The target is a bacterial flavin reductase-like domain-containing protein, with this sequence: MQKLSPYELPLNAFQAIGKQWAMITTQRGDMINTMTASWGGVGILWNKPVTYVFLRPQRFTRELLDGSELFSVCFLPEDYRKQLSYCGAHSGRDGDKLAACGFSALHLDGAPVLAQSQTALTCRKLFCQQLDPAGFIDTSLDAANYPQKDYHFLYVSEILGAYLF

The starting design is an 84-residue helical minibinder: QNIDFENFDEEQFELAFEYLPKIFNDQDQEGFDILNENEELREMHDELLDLYEEGDEEAFKELFMEFLELYAELRREYRERRAQ

The two are predicted to dock like this:
């Protein structure tokens, strides 16, 4: 396992997030939860390397993330396609998803990280805001993605460390 | 998603499996709600994941067709509840 600067990490965000999918891993007390996410980003904001994480209000992970300072964005090897499908389809409210998938966690920079990660970003929250529907310039996106008015919360978070496993 | 059930080869098997996460993740809350509200559908979904891992293409195909039929019915009911 090697810690890198985010600037040195060989990551194609479109492939890693949009195709491979990310695992948002959070912790509350002794309970660690993970959720599959296919929307998001990485970039530079406020002179910091950051992640952009989007969570719908009804997802368990959002509740956990609201109560946590630290979390991770994990990218797993392709061999875990079944487990990514499972974690995207099930709520951590209803069971221990790590146990169900045979995942274990470790802590890096104080954040929970899946031990099965190929690449992981440890994150510290900086800003959270729910998407405001008044901001849709292309209003068809509102209609298509938010018929239930369940606009995503955007979490902008500083990347504390980038890890290659 | 256009899956060829009459000529269900390895390519169709992979396409059908890749379809599942497209309707039950952060992209589509309707699918997520329906899956989590209906135990029969959730059990079928989890069995499809197991059949995929086992490589049982014929059993997967048969269950996937039943799964889609039930999902379509539940989706219609879900939308009717929301229209009230």
């Amino acid at each position: 396992m090697q810690k890198l600067s985010p600037y040195e990490l060989p990551l194609n965000a479109f492939q890693a997030i949009g195709k491979q999918w990310a695992m948002i891993t959070t912790q509350r007390g002794d309970m660690i939860n993970t959720m599959t996410a296919s929307w998001g980003g990485v970039g530079i904001l406020w002179n910091k390397p950051v992640t952009y994480v989007f969570l719908r209000p009804q997802r368990f992970t959002r509740e956990l993330l609201d109560g946590s300072e630290l979390f991770s964005v994990c990218f797993l090897p392709e061999d875990y396609r079944k487990q990514l499908s499972y974690c995207g389809a099930h709520s951590g409210r209803d069971g221990d998803k790590l146990a169900a998938c045979g995942f274990s966690a470790l802590h890096l920079d104080g954040a929970p990280v899946l031990a099965q990660s190929q690449t992981a970003l440890t994150c510290r929250k900086l800003f959270c805001q729910q998407l405001d529907p008044a901001g849709f310039i292309d209003t068809s996106l509102d209609a298509a993605n938010y018929p239930q008015k369940d606009y995503h919360f955007l979490y902008v978070s500083e990347i504390l460390g980038a890890y290659l496993f | 998603q256009n899956i060829d059930f009459e000529n269900f080869d390895e390519e169709q098997f992979e396409l059908a499996f890749e379809y599942l996460p497209k309707i039950f993740n952060d992209q589509d809350q309707e699918g997520f709600d329906i899956l989590n509200e209906n135990e029969e559908l959730r059990e079928m979904h989890d069995e499809l994941l197991d059949l995929y891992e086992e490589g049982d293409e014929e059993a997967f195909k048969e269950l996937f067709m039943e799964f889609l039929e039930l999902y379509a019915e539940l989706r219609r009911e879900y939308r009717e509840r929301r229209a009230q």

The site on the target includes Trp21, a stretch from Thr36 to Trp39, a loop bearing Arg56 and Arg59, and a helical segment from Arg81 to Ala89, with His90, Ser91 and Gln148 in nearby loops. All the structures and outcomes we will see are computed predictions, not measurements. Every edit is made in the binder, and every trial is compared with the baseline, the best design so far.

We begin with R76E, which reverses a charge on the binder's fourth helix, where Arg76 has no lasting contact with the target. The edit is predicted to leave the complex about as stable as before. Glu76 finds no partner either, which probably explains the indifference, and we keep the starting design.

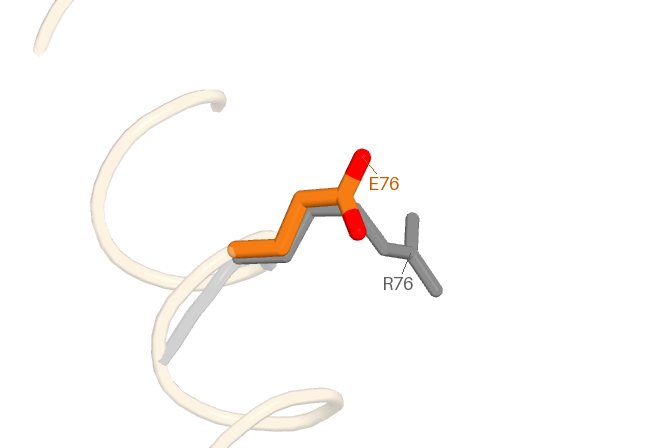
R76E, with the old side chain in gray and the new one in orange; target residues, blue in these close-ups, are too distant to appear here. The close-ups each come from a single predicted structure, whose polar contacts are dashed; the text goes by what most predictions agree on, which may be fewer bonds.

Next is F32Y, on the second helix, where Phe32 lies against the target's Arg59, Ala89, His90 and Ser91. In silico, the variant performs on a par with the baseline. Tyrosine retains only the Arg59 contact, so the others may be dispensable. The baseline stands.

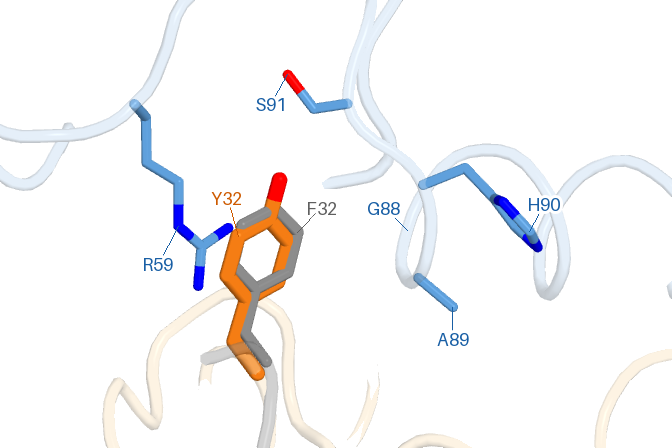
F32Y beside the target's Arg59, Ala89, His90 and Ser91.

E14D shortens an acidic side chain on the first helix that has no regular partner on the target. Expected binding is essentially unchanged. Asp14 also stays out of the interface, and the edit is set aside.

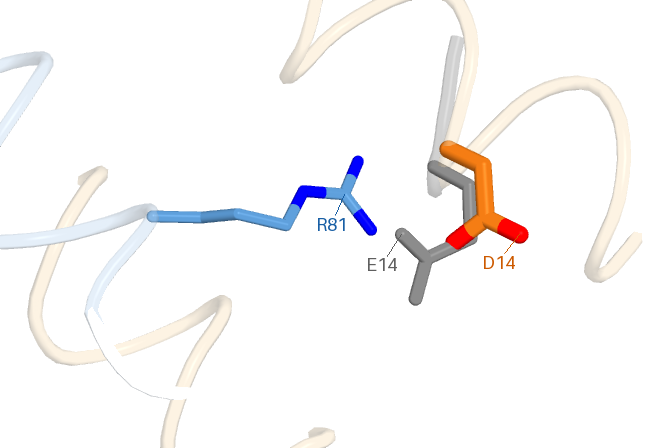
E14D near the target's Arg81.

On the third helix, D50S replaces an aspartate that forms a salt bridge with the target's Lys82. This design is expected to be a weaker binder. It cannot be placed reliably on the target, so we have no new contacts to read, but a short, neutral serine cannot supply the charge pairing, and that is the likely cost. Asp50 stays.

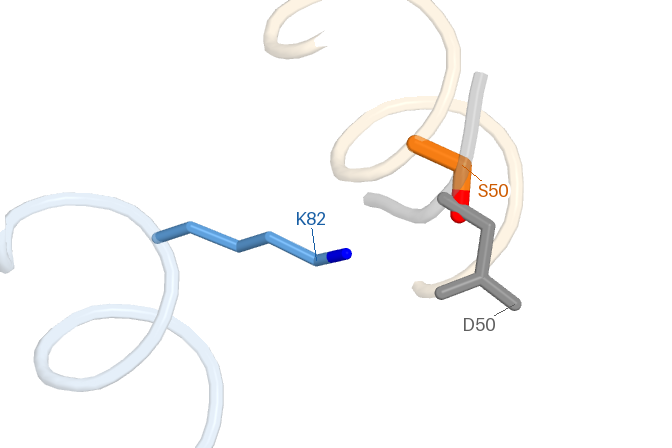
D50S with the target's Lys82.

P21F changes a first-helix proline that rests against the target's Trp21. The variant outperforms the baseline in silico by a wide margin. The binder's Phe21 keeps that contact and reaches the target's Thr36, Ser38 and Ser85, while the binder's Phe17 gains contacts with Trp21 and Ser85. Its Asp26 and Gln27 give up some interactions. The large ring probably fills space that proline left empty, and removing a proline may also steady the helix. This becomes the baseline.

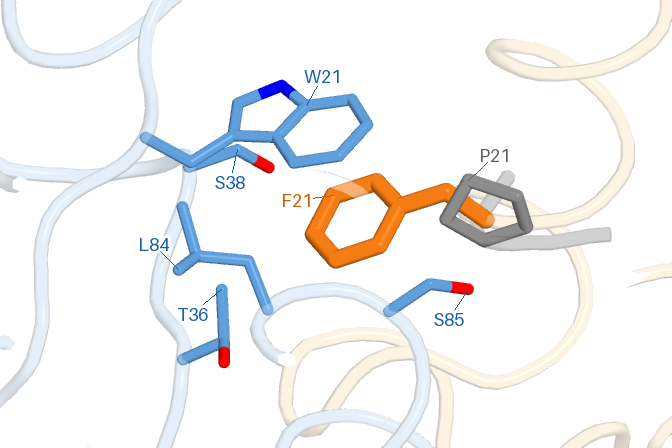
P21F among the target's Trp21, Thr36, Ser38, Leu84 and Ser85.

Now F32Y returns on this new background, with Phe32 still touching the target's Arg59, Ala89, His90 and Ser91. Predicted stability hardly moves. Tyr32 holds Arg59 and Ala89, and the binder's Asp46 picks up a hydrogen bond to His90. Either ring seems acceptable here, and the baseline keeps phenylalanine.

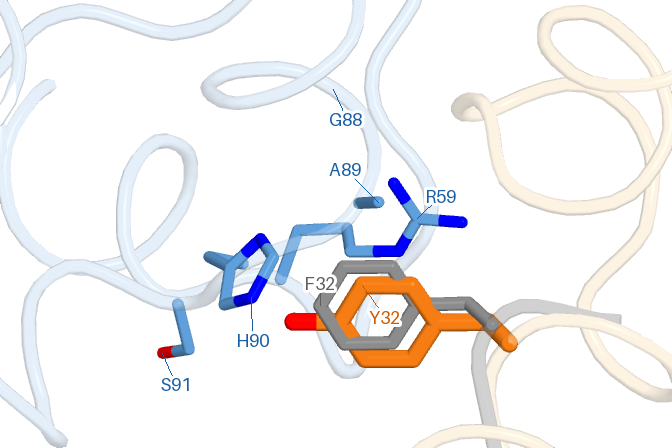
F32Y on the Phe21 background, with the target's Arg59, Ala89, His90 and Ser91.

The next trial combines E14Q, F21L and D50E. In the baseline, Glu14 grazes the target's Arg81, Phe21 sits against Trp21, Thr36, Ser38 and Ser85, and Asp50 pairs with Lys82. Together the edits are predicted to destabilize the complex severely, and no dependable binding arrangement emerges. Leucine may fill the ring's space poorly, or the longer glutamate may misplace its charge, but we cannot separate the effects. None is kept.

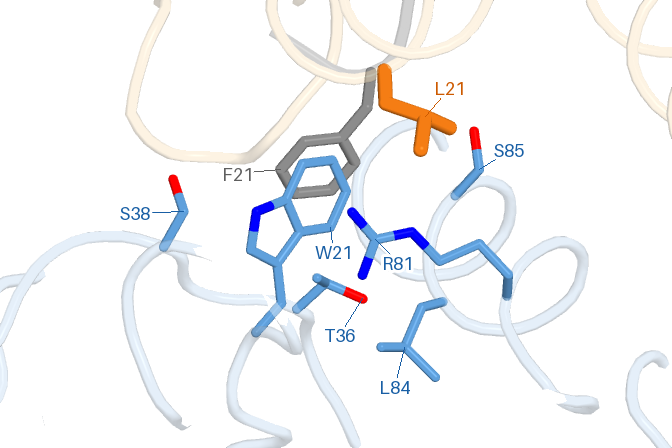
F21L with the target's Trp21, Thr36, Ser38 and Ser85.

R42M sits on the third helix, where Arg42 now only brushes the target's His90. The resulting design is expected to be a stronger binder. Met42 settles against His90, and the binder's neighboring residues engage too: His45 meets Ala89, Leu49 meets Ser85, and Asp46 hydrogen-bonds to His90. A flexible, nonpolar side chain plausibly covers the histidine ring better than a charged one. We carry Met42 forward.

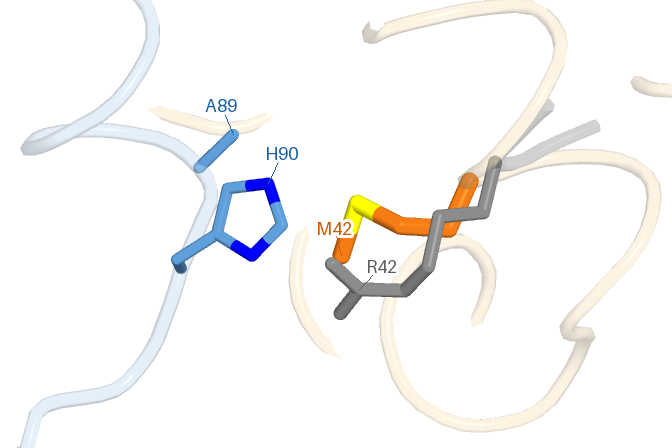
R42M beside the target's Ala89 and His90.

Back on the fourth helix, R82L replaces an arginine that both leans on and hydrogen-bonds to the target's Gln148. The design neither outperforms nor underperforms in silico. Leucine makes only glancing contact with Gln148, while the binder's Gln29 gains a contact with Arg56. The lost hydrogen bond apparently contributes little, and the baseline is unchanged.

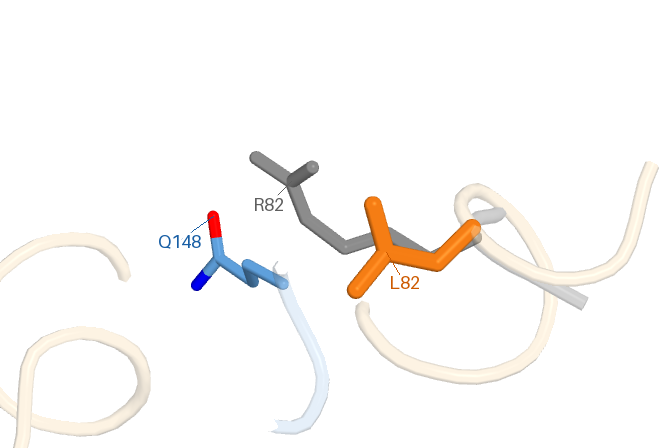
R82L with the target's Gln148.

F24L, L49F and D50S arrive together. Phe24 touches the target's Ala89, Leu49 lies along Ser85 and Tyr86, and Asp50 bridges to Lys82. A much weaker binder is expected, and its position on the target is uncertain. D50S was already unfavorable alone, so the missing salt bridge is a reasonable suspect, though the other edits may add to the loss. All are dropped.

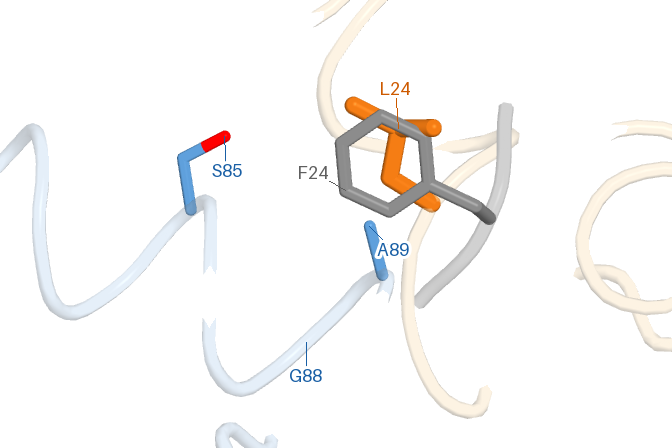
F24L near the target's Ser85, Gly88 and Ala89.

F21Y adds a hydroxyl to the ring that contacts the target's Trp21, Thr36, Ser38 and Ser85. Binding is predicted to be about as strong as before. Tyrosine loses Ser85 but keeps the rest, and hydrogen-bonds to both the side chain and backbone of Ser38. Those bonds may merely repay the cost of taking a hydroxyl out of water, which suggests the ring is what matters. Phe21 remains.

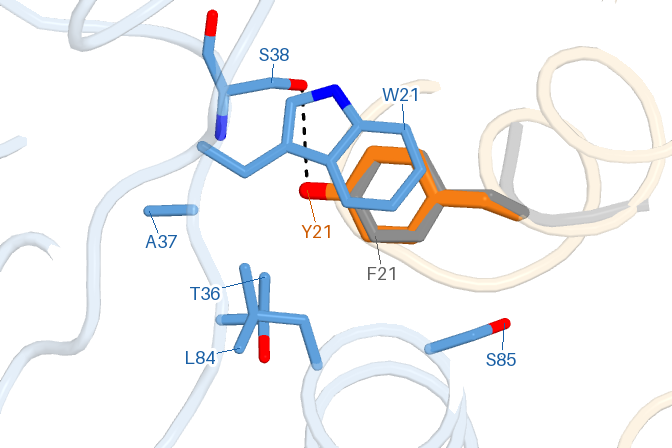
F21Y among the target's Trp21, Thr36, Ser38 and Ser85.

Consider F32V, N36D and L49M. Phe32 spans the target's Arg59, Ala89, His90 and Ser91, Asn36 hydrogen-bonds to the backbone of Ala89, and Leu49 contacts Ser85 and Tyr86. The combination badly underperforms in silico, with no trustworthy placement to inspect. Valine offers less surface than a ring, and aspartate cannot donate a hydrogen bond as asparagine can. Either could matter, as could the methionine, and we keep the baseline.

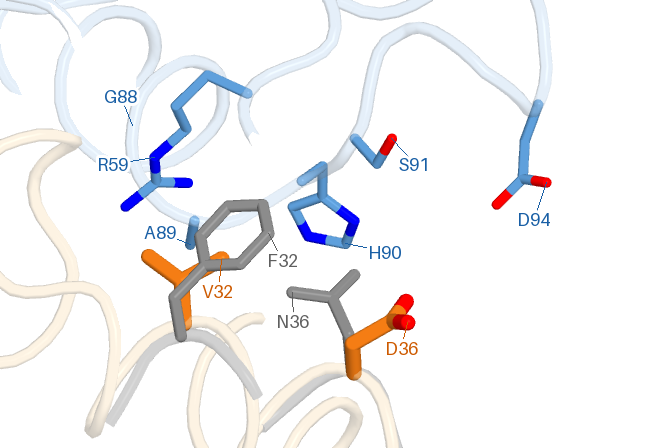
F32V and N36D near the target's Arg59, Ala89, His90, Ser91 and Asp94.

Y78E replaces a fourth-helix tyrosine that hydrogen-bonds to the target's Gln148. This is predicted neither to stabilize nor to destabilize the complex. Glu78 has no lasting contact, and the binder's Arg82 no longer rests against Gln148. Again this edge of the interface seems to carry little weight. The edit is not adopted.

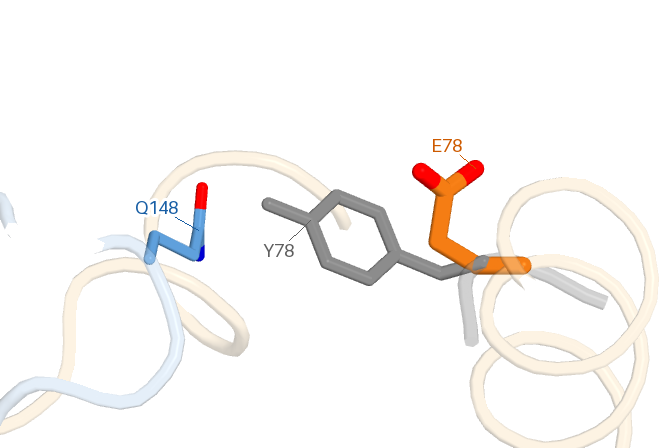
Y78E with the target's Gln148.

Then come N25T, F32Y and E53D. Asn25 at this stage only skims the target's Ser38 and Gly88, Phe32 has its familiar contacts with Arg59, Ala89, His90 and Ser91, and Glu53 forms a salt bridge with Lys82. The set is predicted to stabilize the complex. Thr25 sits against Gly88 and hydrogen-bonds through its backbone to Arg59, Tyr32 touches Arg59 and Ala89, and Asp53 preserves the salt bridge. Elsewhere in the binder, Gln29 reaches Gln148, while Phe24, Leu35 and His45 lose touch with Ala89. Since F32Y was neutral alone, the gain may come from the other edits or from the combination. All three enter the baseline.

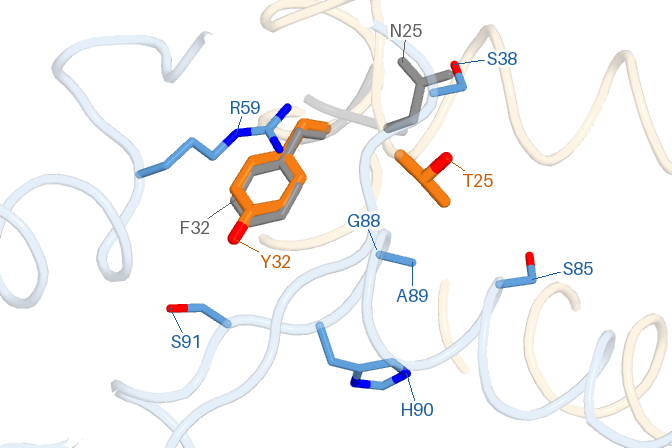
F32Y and N25T with the target's Ser38, Arg59, Gly88, Ala89 and His90.

Now take F17Q, Q27W and Y52D. Phe17 lies against the target's Trp21, Arg81 and Ser85. Gln27 touches Trp39 and hydrogen-bonds to Ser38 and, through its backbone, to Arg56, while Tyr52 is just within reach of Arg81. The variant underperforms in silico. Gln17 and Asp52 make no lasting contacts, Trp27 keeps Trp39 and Arg56 but loses the Ser38 bond, and the binder's Phe21 also slips away from Ser38. New contacts from its Asn36 and His45 evidently do not compensate. Thinner aromatic packing and the lost hydrogen bond are both plausible causes, and the baseline holds.

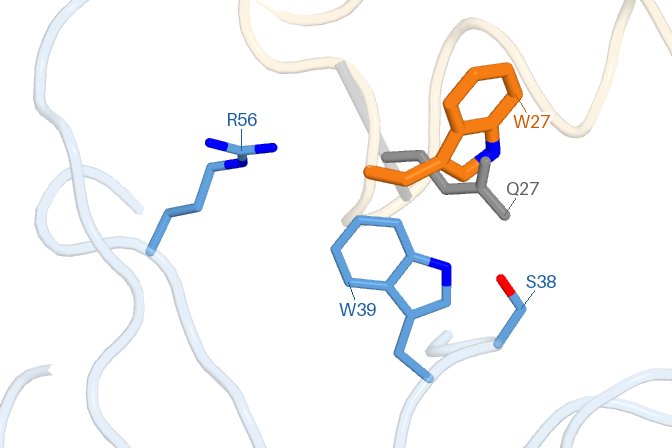
Q27W with the target's Ser38, Trp39 and Arg56.

D46N removes the charge from a third-helix aspartate that hydrogen-bonds to the target's His90. The edit is predicted to destabilize the complex. Asn46 only grazes Tyr86 and His90, and the binder's Leu49 loses contact with Lys82. A carboxylate is probably a better acceptor for the histidine than an amide of similar size. Asp46 stays.

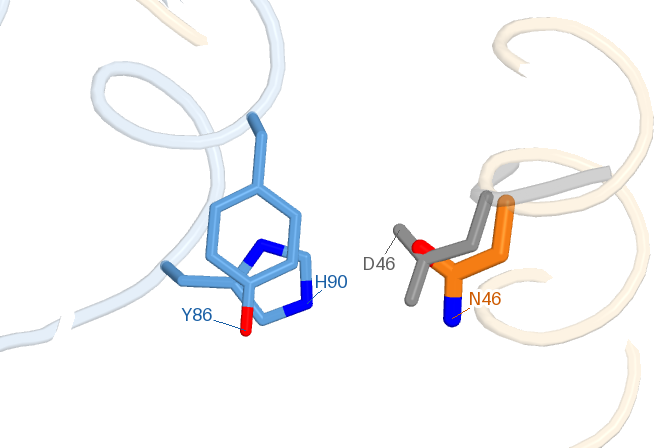
D46N beside the target's Tyr86 and His90.

The best design overall carries P21F, N25T, F32Y, R42M and E53D. It far outperforms the starting design in silico, and its interface is predicted with confidence. Here is its sequence: QNIDFENFDEEQFELAFEYLFKIFTDQDQEGYDILNENEELMEMHDELLDLYDEGDEEAFKELFMEFLELYAELRREYRERRAQ

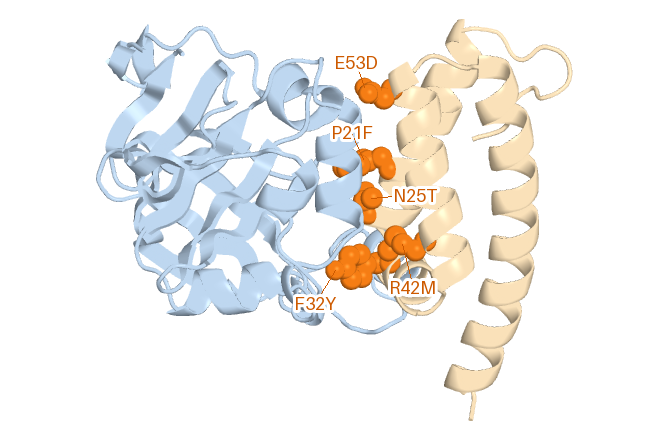
The whole final complex, with the target in pale blue, the binder in pale orange and the side chains that differ from the start as orange spheres.

So what does this target want from a binder? The predictions favor, above all, an aromatic ring at binder position 21, phenylalanine or tyrosine, against the target's Trp21, Thr36 and Ser38. They favor methionine over arginine at 42 and aspartate at 46, both facing His90, and aspartate at 50 to pair with Lys82, with another acidic residue alongside at 53. At position 32, either phenylalanine or tyrosine serves against Arg59.

The favored design also has Phe17 by the target's Trp21, Thr25 by Gly88, Gln27 bonding to Ser38, Asn36 bonding to the Ala89 backbone, and Leu49 along Ser85 and Tyr86, although these positions were only changed in groups. Binder positions 14, 76, 78 and 82 tolerate the single edits tried. The predictions argue against proline at 21 and against neutralizing Asp46 or Asp50 and, less certainly, against trading the rings at 17, 21, 24 or 32 for smaller side chains.